The binder covered a patch of the UBX domain of Xenopus tropicalis UBX domain-containing protein 1 where a face of β-strands met neighboring loops. All structures and outcomes described here were computed, and each statement about binding rests on a prediction of interface quality, not on a measurement.

Target sequence: KEYDQCRIQVRLLDGSALSQTFRAREQLAAVRLYVELNWPGGAPGPFNLLTSFPRRVFTEEDMEKPLQELGLVPSAVLIV

Starting sequence of the 70-residue minibinder: SKLSELSEDELEEYYFLRNLKHRAKRYLRRVKEAGEENSPEAAEDIEDAKDFINEYRDFAKKIGLPDEDD

Predicted structure:
């Protein structure tokens, strides 16, 4: 069964987390924008998005890729 | 406590953490089968996977559910 939605939790530097559901075909850039817009008090500066097991730091090229291509569907935790 | 007794927020968090625990256990199994469980290249990922499994277990214990393979 294929999933059309993806729940992403982004863990921030201060130990808090943001959580949002995206369409599986949305680009990773949509997640980055969500974090930029919703970081409490505003983002402290430029940041990277990472996954773990296996560890991966997403590049600017990755920002154009859909979440399903990046292996994040149906749910994932990202770290800044 | 039983799953039917959880709030909507607790249920959502439970299933989210359970999915992550499944991914973490799958990763740890693949590392062991590949003979890489002592590899320095995998050490951080292995620790992270174990941390996610513990998060699930801690949450399940907090809400009164079994902490293994539910």
């Amino acid at each position: 069964k294929e999933y059309d939605q993806c729940r992403i939790q982004v863990r921030l530097l201060d130990g808090s987390a943001l959580s949002q559901t995206f369409r599986a075909r949305e680009q990773l850039a949509a997640v980055r924008l969500y974090v930029e817009l919703n970081w409490p008090g505003g983002a402290p500066g430029p940041f990277n998005l990472l996954t773990s097991f296996p560890r991966r730091v997403f590049t600017e090229e990755d920002m154009e890729k859909p979440l399903q291509e990046l292996g994040l569907v149906p749910s994932a935790v990202l770290i800044v | 406590s039983k799953l039917s007794e959880l709030s909507e927020d607790e249920l959502e968090e439970y299933y989210f953490l359970r999915n992550l625990k499944h991914r973490a256990k799958r990763y740890l199994r693949r590392v062991k089968e590949a003979g890489e469980e002592n590899s320095p290249e995998a050490a951080e990922d292995i620790e992270d996977a174990k941390d996610f499994i513990n998060e699930y277990r801690d949450f399940a214990k907090k809400i009164g559910l079994p902490d293994e393979d539910d």

On the binder's first helix, Glu12 and Glu13 formed salt bridges with target Arg7, and Phe16 lay across target Arg7, Gln9, Ser75 and Val77. Binder Leu20 touched target Val77, Arg23 hydrogen-bonded to the backbone of target Ser75, Ala24 met target Phe53, and Tyr27 covered target Phe53 and Pro54. From the second helix, Glu44, Asp45, Asp48 and Ala49 engaged the target loop running from Ser52 to Arg55. Binder Phe52 rested against target Arg11, Phe53 and Val77, while Glu55 paired with target Arg11.

The first step put tyrosine in place of Phe59 on the second helix, and the design ranked about the same. Neither ring made lasting contact with the target, and the starting design remained the baseline.

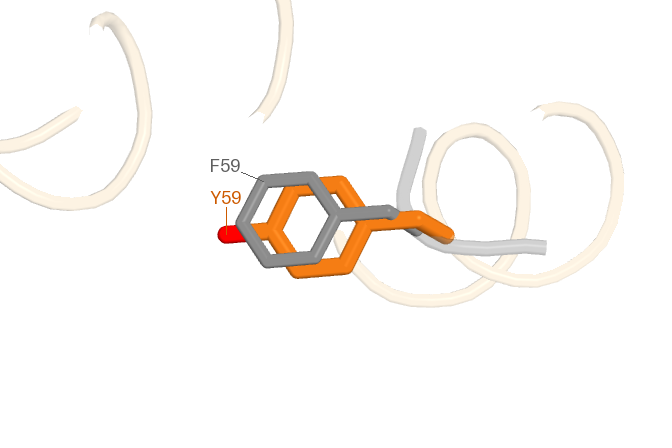
Tyrosine in place of Phe59, with the old side chain gray and the new one orange; target residues, blue in close-ups, are too distant to appear here. These views use one predicted model apiece and draw its polar contacts as dashes; only those that persist from model to model count as bonds in the text.

Step two combined glutamate in place of Phe16, leucine in place of Arg23 and histidine in place of Ala49. Predicted affinity decreased sharply. The binder could not be placed reliably, so the new contacts were unknown. Loss of aromatic packing, loss of the bond to target Ser75 and crowding beside target Phe53 were all possible causes.

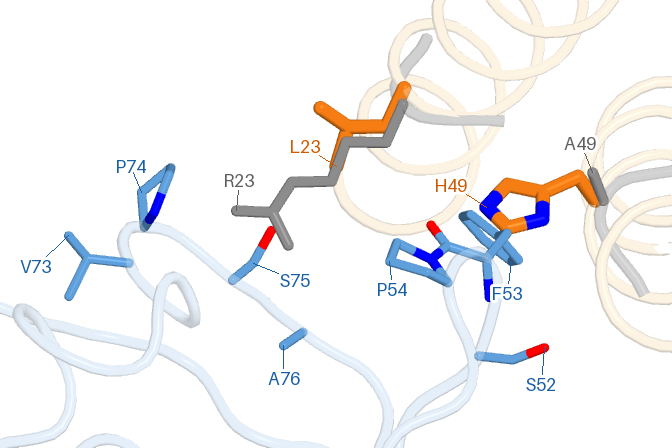
Leucine in place of Arg23 and histidine in place of Ala49, overlaid on the earlier pose near target Phe53, Pro74 and Ser75.

With glutamine in place of Leu20 on the first helix, step three ranked far better. Leucine had rested against target Val77; glutamine kept that contact, reached target Ala76 and hydrogen-bonded to target Ser75. Binder Asn19 and Arg23 also gained bonds to the target backbone, at Ser75 and Gly71 respectively. The site probably suited glutamine because its methylene groups could pack while its amide satisfied a polar partner. This design became the baseline.

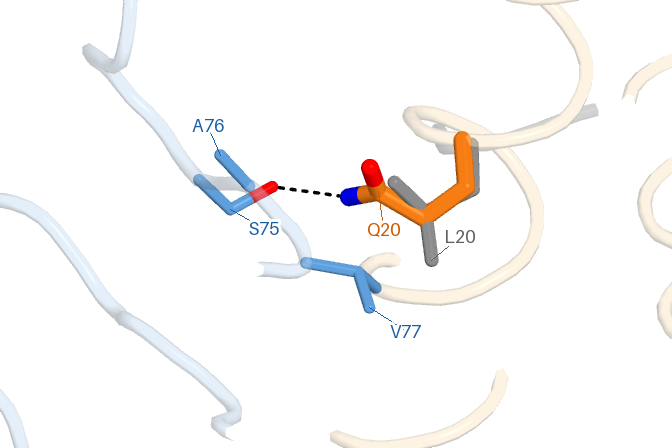
Glutamine in place of Leu20, beside target Ser75, Ala76 and Val77.

Step four introduced methionine in place of Tyr27, valine in place of Asp45 and aspartate in place of Glu55, with a strongly negative predicted effect. No dependable binding arrangement emerged. A valine side chain cannot reproduce the hydrogen bonds from Asp45 to the backbone of target Phe53 and Arg55, although the lost ring and the shortened acid may also have mattered.

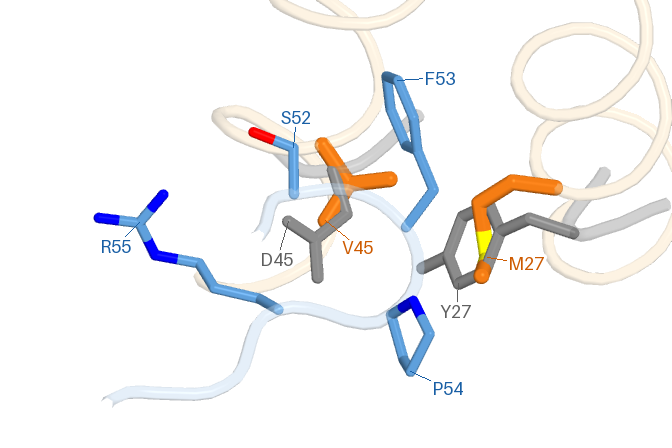
Valine in place of Asp45 and methionine in place of Tyr27, with target Ser52, Phe53, Pro54 and Arg55.

Threonine in place of Asn19, leucine in place of Val31 and histidine in place of Phe52 left predicted affinity essentially unchanged in step five. Threonine lost the hydrogen bonds to target Ser75, and position 31 stayed off the interface. Histidine retained packing against target Phe53 and Val77, but not Arg11. The lost contacts seemed dispensable in this combination, which was not carried forward.

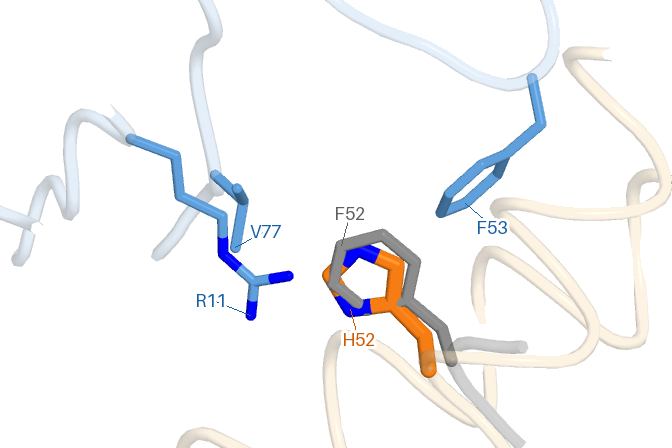
Histidine in place of Phe52, near target Arg11, Phe53 and Val77.

In step six, leucine in place of Ala49, histidine in place of Phe52 and tyrosine in place of Phe59 were computed to be highly unfavorable. Leucine still touched target Phe53, but binder Asp45 lost its bond to that residue's backbone. Because the other two replacements had been tolerated earlier, the likeliest explanation was that the larger side chain at position 49 disturbed the fit against the loop.

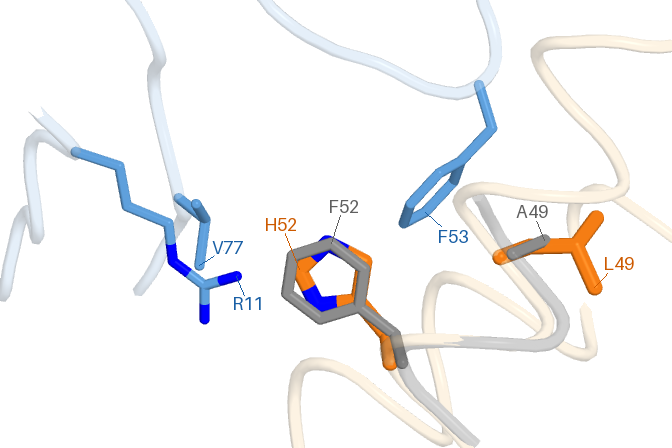
Histidine in place of Phe52 and leucine in place of Ala49, with target Arg11, Phe53 and Val77.

Step seven carried leucine in place of Phe16, leucine in place of Ala49 and arginine in place of Glu55, and ranked far worse. Leu16 reached only target Gln9 and Val77, while Leu49 stayed against target Phe53. The new arginine put a positive charge beside target Arg11, where a salt bridge had been. Reduced packing, crowding and repulsion could each have contributed.

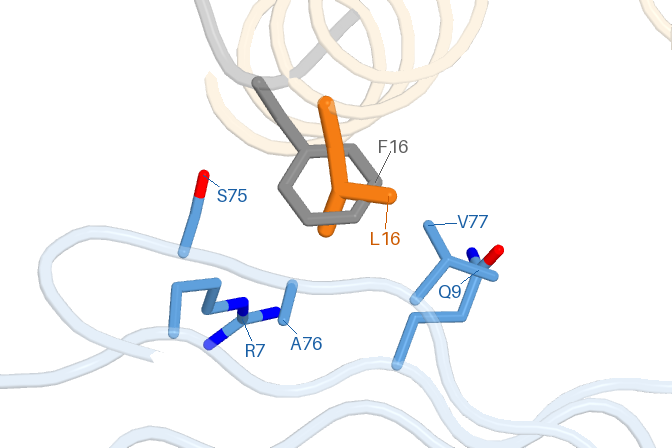
Leucine in place of Phe16, shown with target Arg7, Gln9, Ser75, Ala76 and Val77.

Predicted affinity decreased with leucine in place of Tyr27, the only replacement in step eight. Leucine still met target Phe53 and Pro54, yet binder Asp45 lost its hydrogen bond to the backbone of target Phe53, and binder Asp48 lost its bond to target Ser52. The broad tyrosine ring may have helped to seat this loop against the second helix.

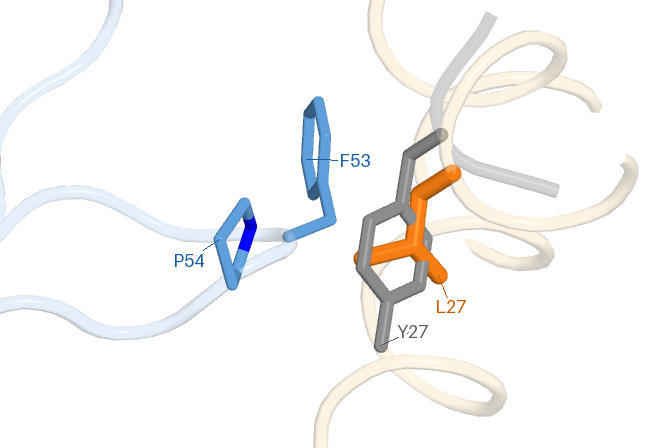
Leucine in place of Tyr27, next to target Phe53 and Pro54.

Step nine, phenylalanine in place of Tyr15, was computed to be neutral. This first-helix position had no persistent target contact with or without the hydroxyl group, and the baseline kept its tyrosine.

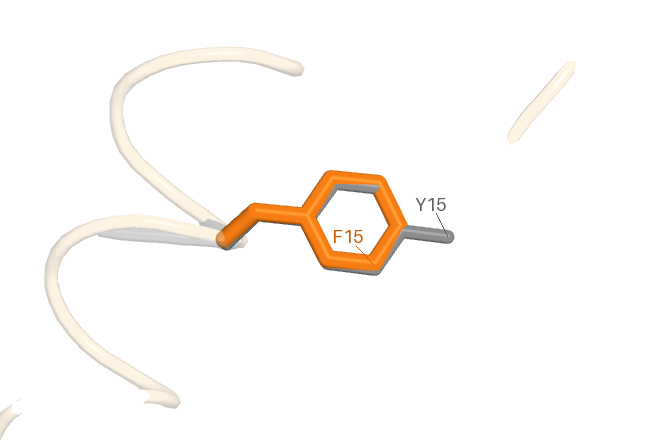
Phenylalanine in place of Tyr15, with no target residue near enough to draw.

For aspartate in place of Glu12, isoleucine in place of Tyr27 and aspartate in place of Phe52, the predicted effect in step ten was strongly negative. The modelled complex was too uncertain to read. Plausibly, removing both rings from around target Phe53 and bringing a charge toward that nonpolar surface was costly, and the shorter acid may have reached target Arg7 less easily.

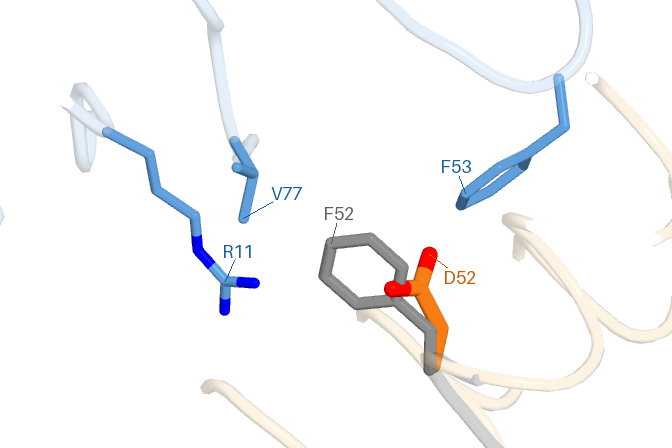
Aspartate in place of Phe52, superimposed on the earlier pose beside target Arg11, Phe53 and Val77.

Step eleven brought glutamine in place of Phe16, methionine in place of Tyr27 and tyrosine in place of Asp45. It ranked far worse, and no trustworthy placement was found. The original residues had covered the target strands and held the loop around target Phe53, so both regions were altered at once and their shares could not be separated.

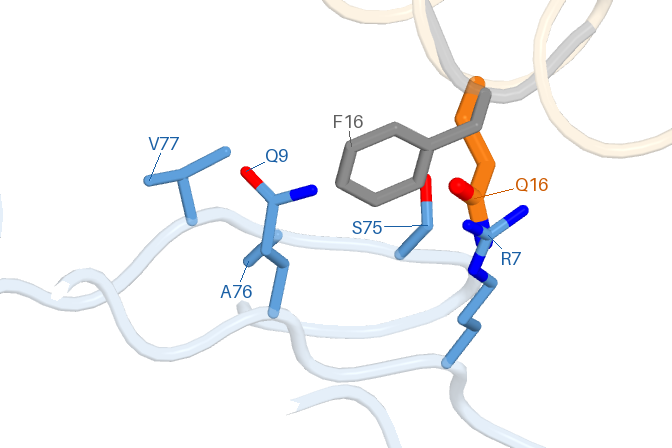
Glutamine in place of Phe16, laid over the earlier pose with target Arg7, Gln9, Ser75 and Val77.

Leucine in place of Asn19, tryptophan in place of Asp45 and aspartate in place of Glu55 greatly decreased predicted affinity in step twelve. Leu19 traded hydrogen bonds for packing against target Pro74 and Ser75, and Asp55 scarcely reached target Arg11. Tryptophan touched target Arg55 but made none of the aspartate's backbone bonds. Since step five had tolerated losing the Asn19 bonds, positions 45 and 55 were the stronger suspects.

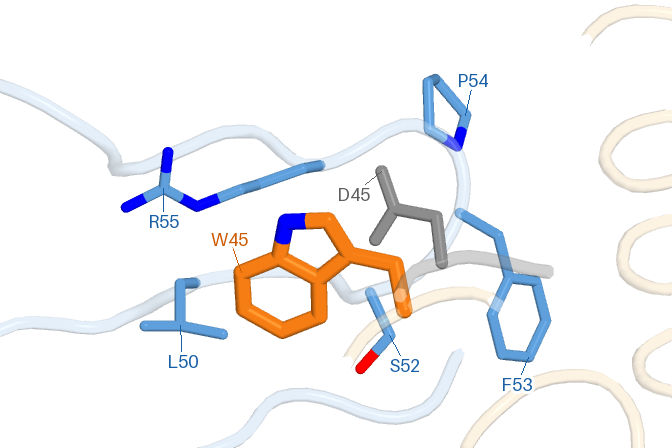
Tryptophan in place of Asp45, among target Leu50, Ser52, Phe53, Pro54 and Arg55.

Step thirteen, with tyrosine in place of Glu12, glutamate in place of Phe16 and glutamine in place of Glu44, was computed to be very unfavorable. The binder shifted, and the salt bridges to target Arg7 disappeared. Glu16 contacted only target Val77, while position 44 remained at the fringe of target Arg55. The damage therefore probably arose on the first helix, where charge pairing and aromatic coverage were lost together.

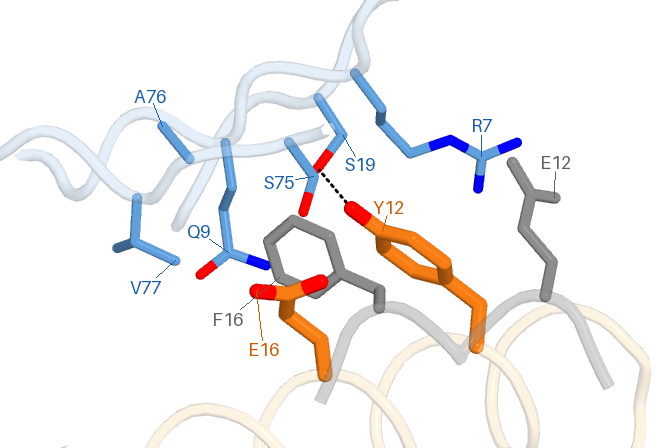
Glutamate in place of Phe16 and tyrosine in place of Glu12, near target Arg7, Gln9, Ser75 and Val77.

Valine in place of Ile46 made no appreciable difference to the ranking in step fourteen. Neither side chain engaged the target steadily from this second-helix position, and the replacement was not kept.

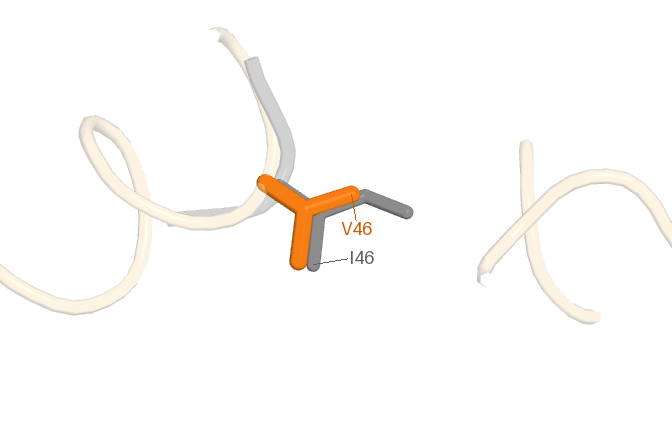
Valine in place of Ile46, with no target residue within drawing range.

In step fifteen, isoleucine in place of Asp48 had a neutral predicted effect. The hydrogen bond to target Ser52 gave way to packing against it, and contact with target Phe53 persisted. Nonpolar contact apparently could substitute for this bond, though the baseline retained aspartate.

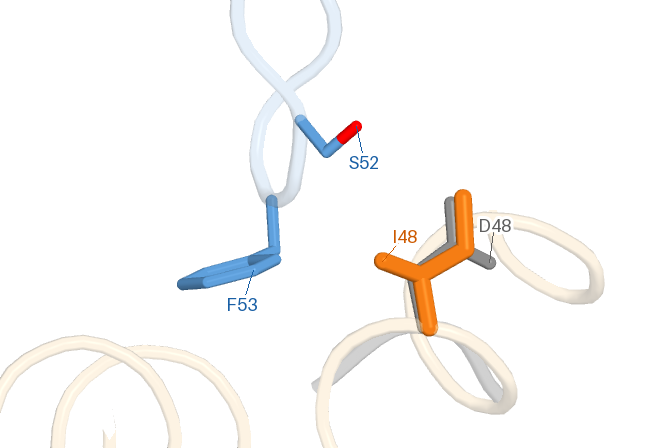
Isoleucine in place of Asp48, alongside target Ser52 and Phe53.

Step sixteen put proline in place of Ala49, and predicted affinity decreased steeply. Proline still touched target Phe53, but binder Asp45 lost its bonds to the loop backbone, while binder Ile46 and Glu47 made new contacts with target Ile79 and Arg11 respectively. Proline lacks the amide hydrogen that a helix needs, so it probably distorted or repositioned the second helix.

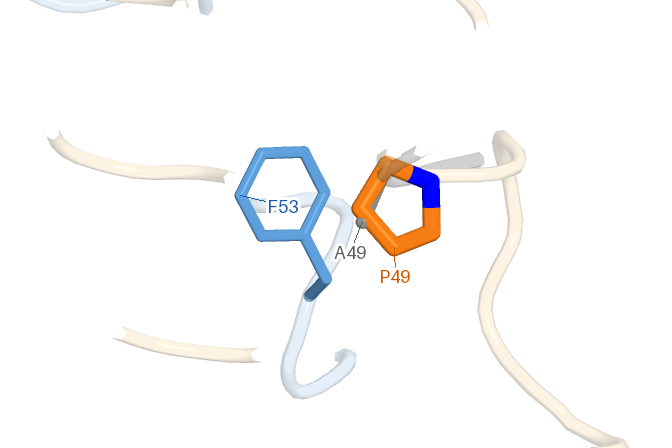
Proline in place of Ala49, beside target Phe53.

Aspartate in place of Phe16, phenylalanine in place of Ala24 and phenylalanine in place of Asp48 ranked far worse in step seventeen. With no credible docking geometry, the reasons remained conjectural. A short acid was unlikely to cover the target strands as Phe16 had, and the added rings may have crowded target Phe53.

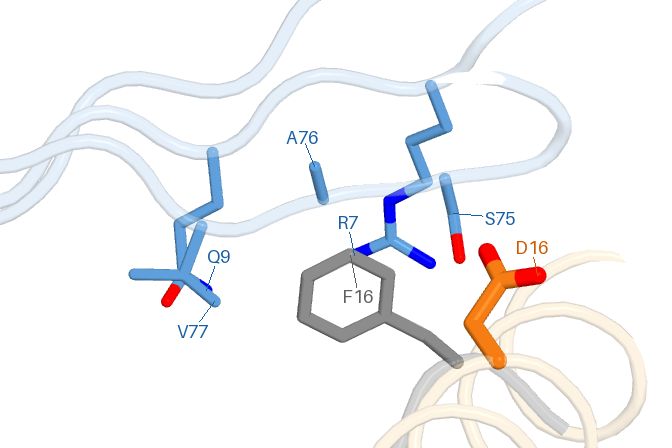
Aspartate in place of Phe16, overlaid on the earlier pose near target Arg7, Gln9, Ser75 and Val77.

Step eighteen joined histidine in place of Phe52 with glutamate in place of Pro66 and proline in place of Asp67. Predicted affinity increased. Histidine kept contact with target Phe53 but gave up target Arg11 and Val77, and the two binder loop positions had no stable target contact before or after. These contacts did not explain the gain, and no single replacement could be credited. All three entered the baseline.

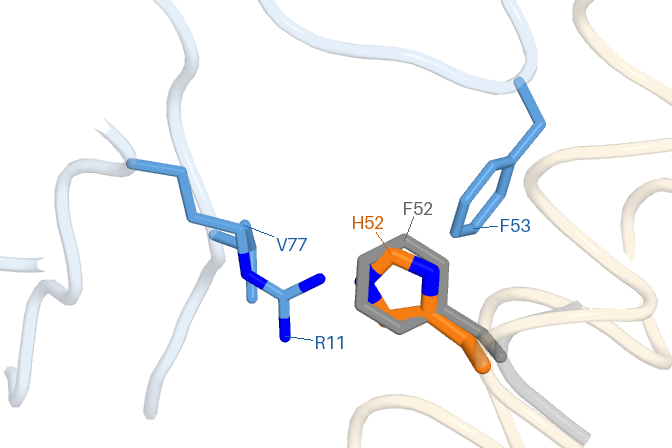
Histidine in place of Phe52, shown with target Arg11, Phe53 and Val77.

With glutamate in place of Asp9, step nineteen ranked about level with the new baseline. Both acids, early in the first helix, lacked a steady partner on the target, and aspartate was retained.

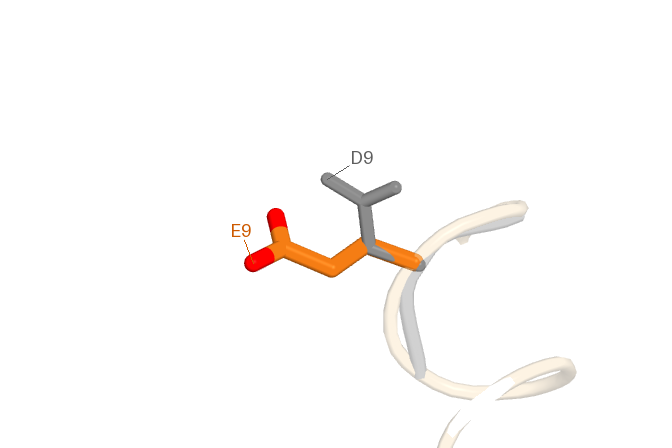
Glutamate in place of Asp9, with no target residue close enough to show.

The best design overall came from step eighteen and ranked far better than the start, with a confidently predicted interface. It carried glutamine in place of Leu20, histidine in place of Phe52, glutamate in place of Pro66 and proline in place of Asp67.

Final sequence: SKLSELSEDELEEYYFLRNQKHRAKRYLRRVKEAGEENSPEAAEDIEDAKDHINEYRDFAKKIGLEPEDD

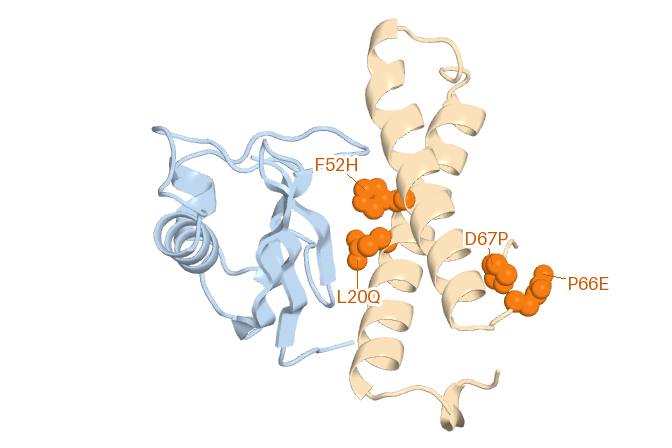
The whole final complex, with the target pale blue, the binder pale orange and side chains that differ from the start as orange spheres.

Over the target strands, the predictions favored a broad aromatic side chain at binder position 16 and glutamine at position 20, which combined packing with a hydrogen bond to target Ser75 and gave the only gain traceable to a single replacement. Acids at binder positions 12 and 13 complemented target Arg7, glutamate at 55 complemented target Arg11, and arginine at 23 bonded to the target backbone. Around target Phe53, the favored binder had tyrosine at 27, aspartate at 45 to hold the loop backbone, small residues at 24 and 49, and a phenylalanine or histidine ring at 52. Of these preferences, only those at 20, 27 and 49 were tested singly; the others were inferred from combined replacements or modelled contacts.

Binder positions 19 and 48 appeared more permissive, and conservative single replacements away from the interface changed little. The predictions argued against proline at 49 and leucine at 27 and, less directly, against bulk at 49, smaller or charged side chains at 16, loss of the aspartate at 45, and a positive charge facing target Arg11.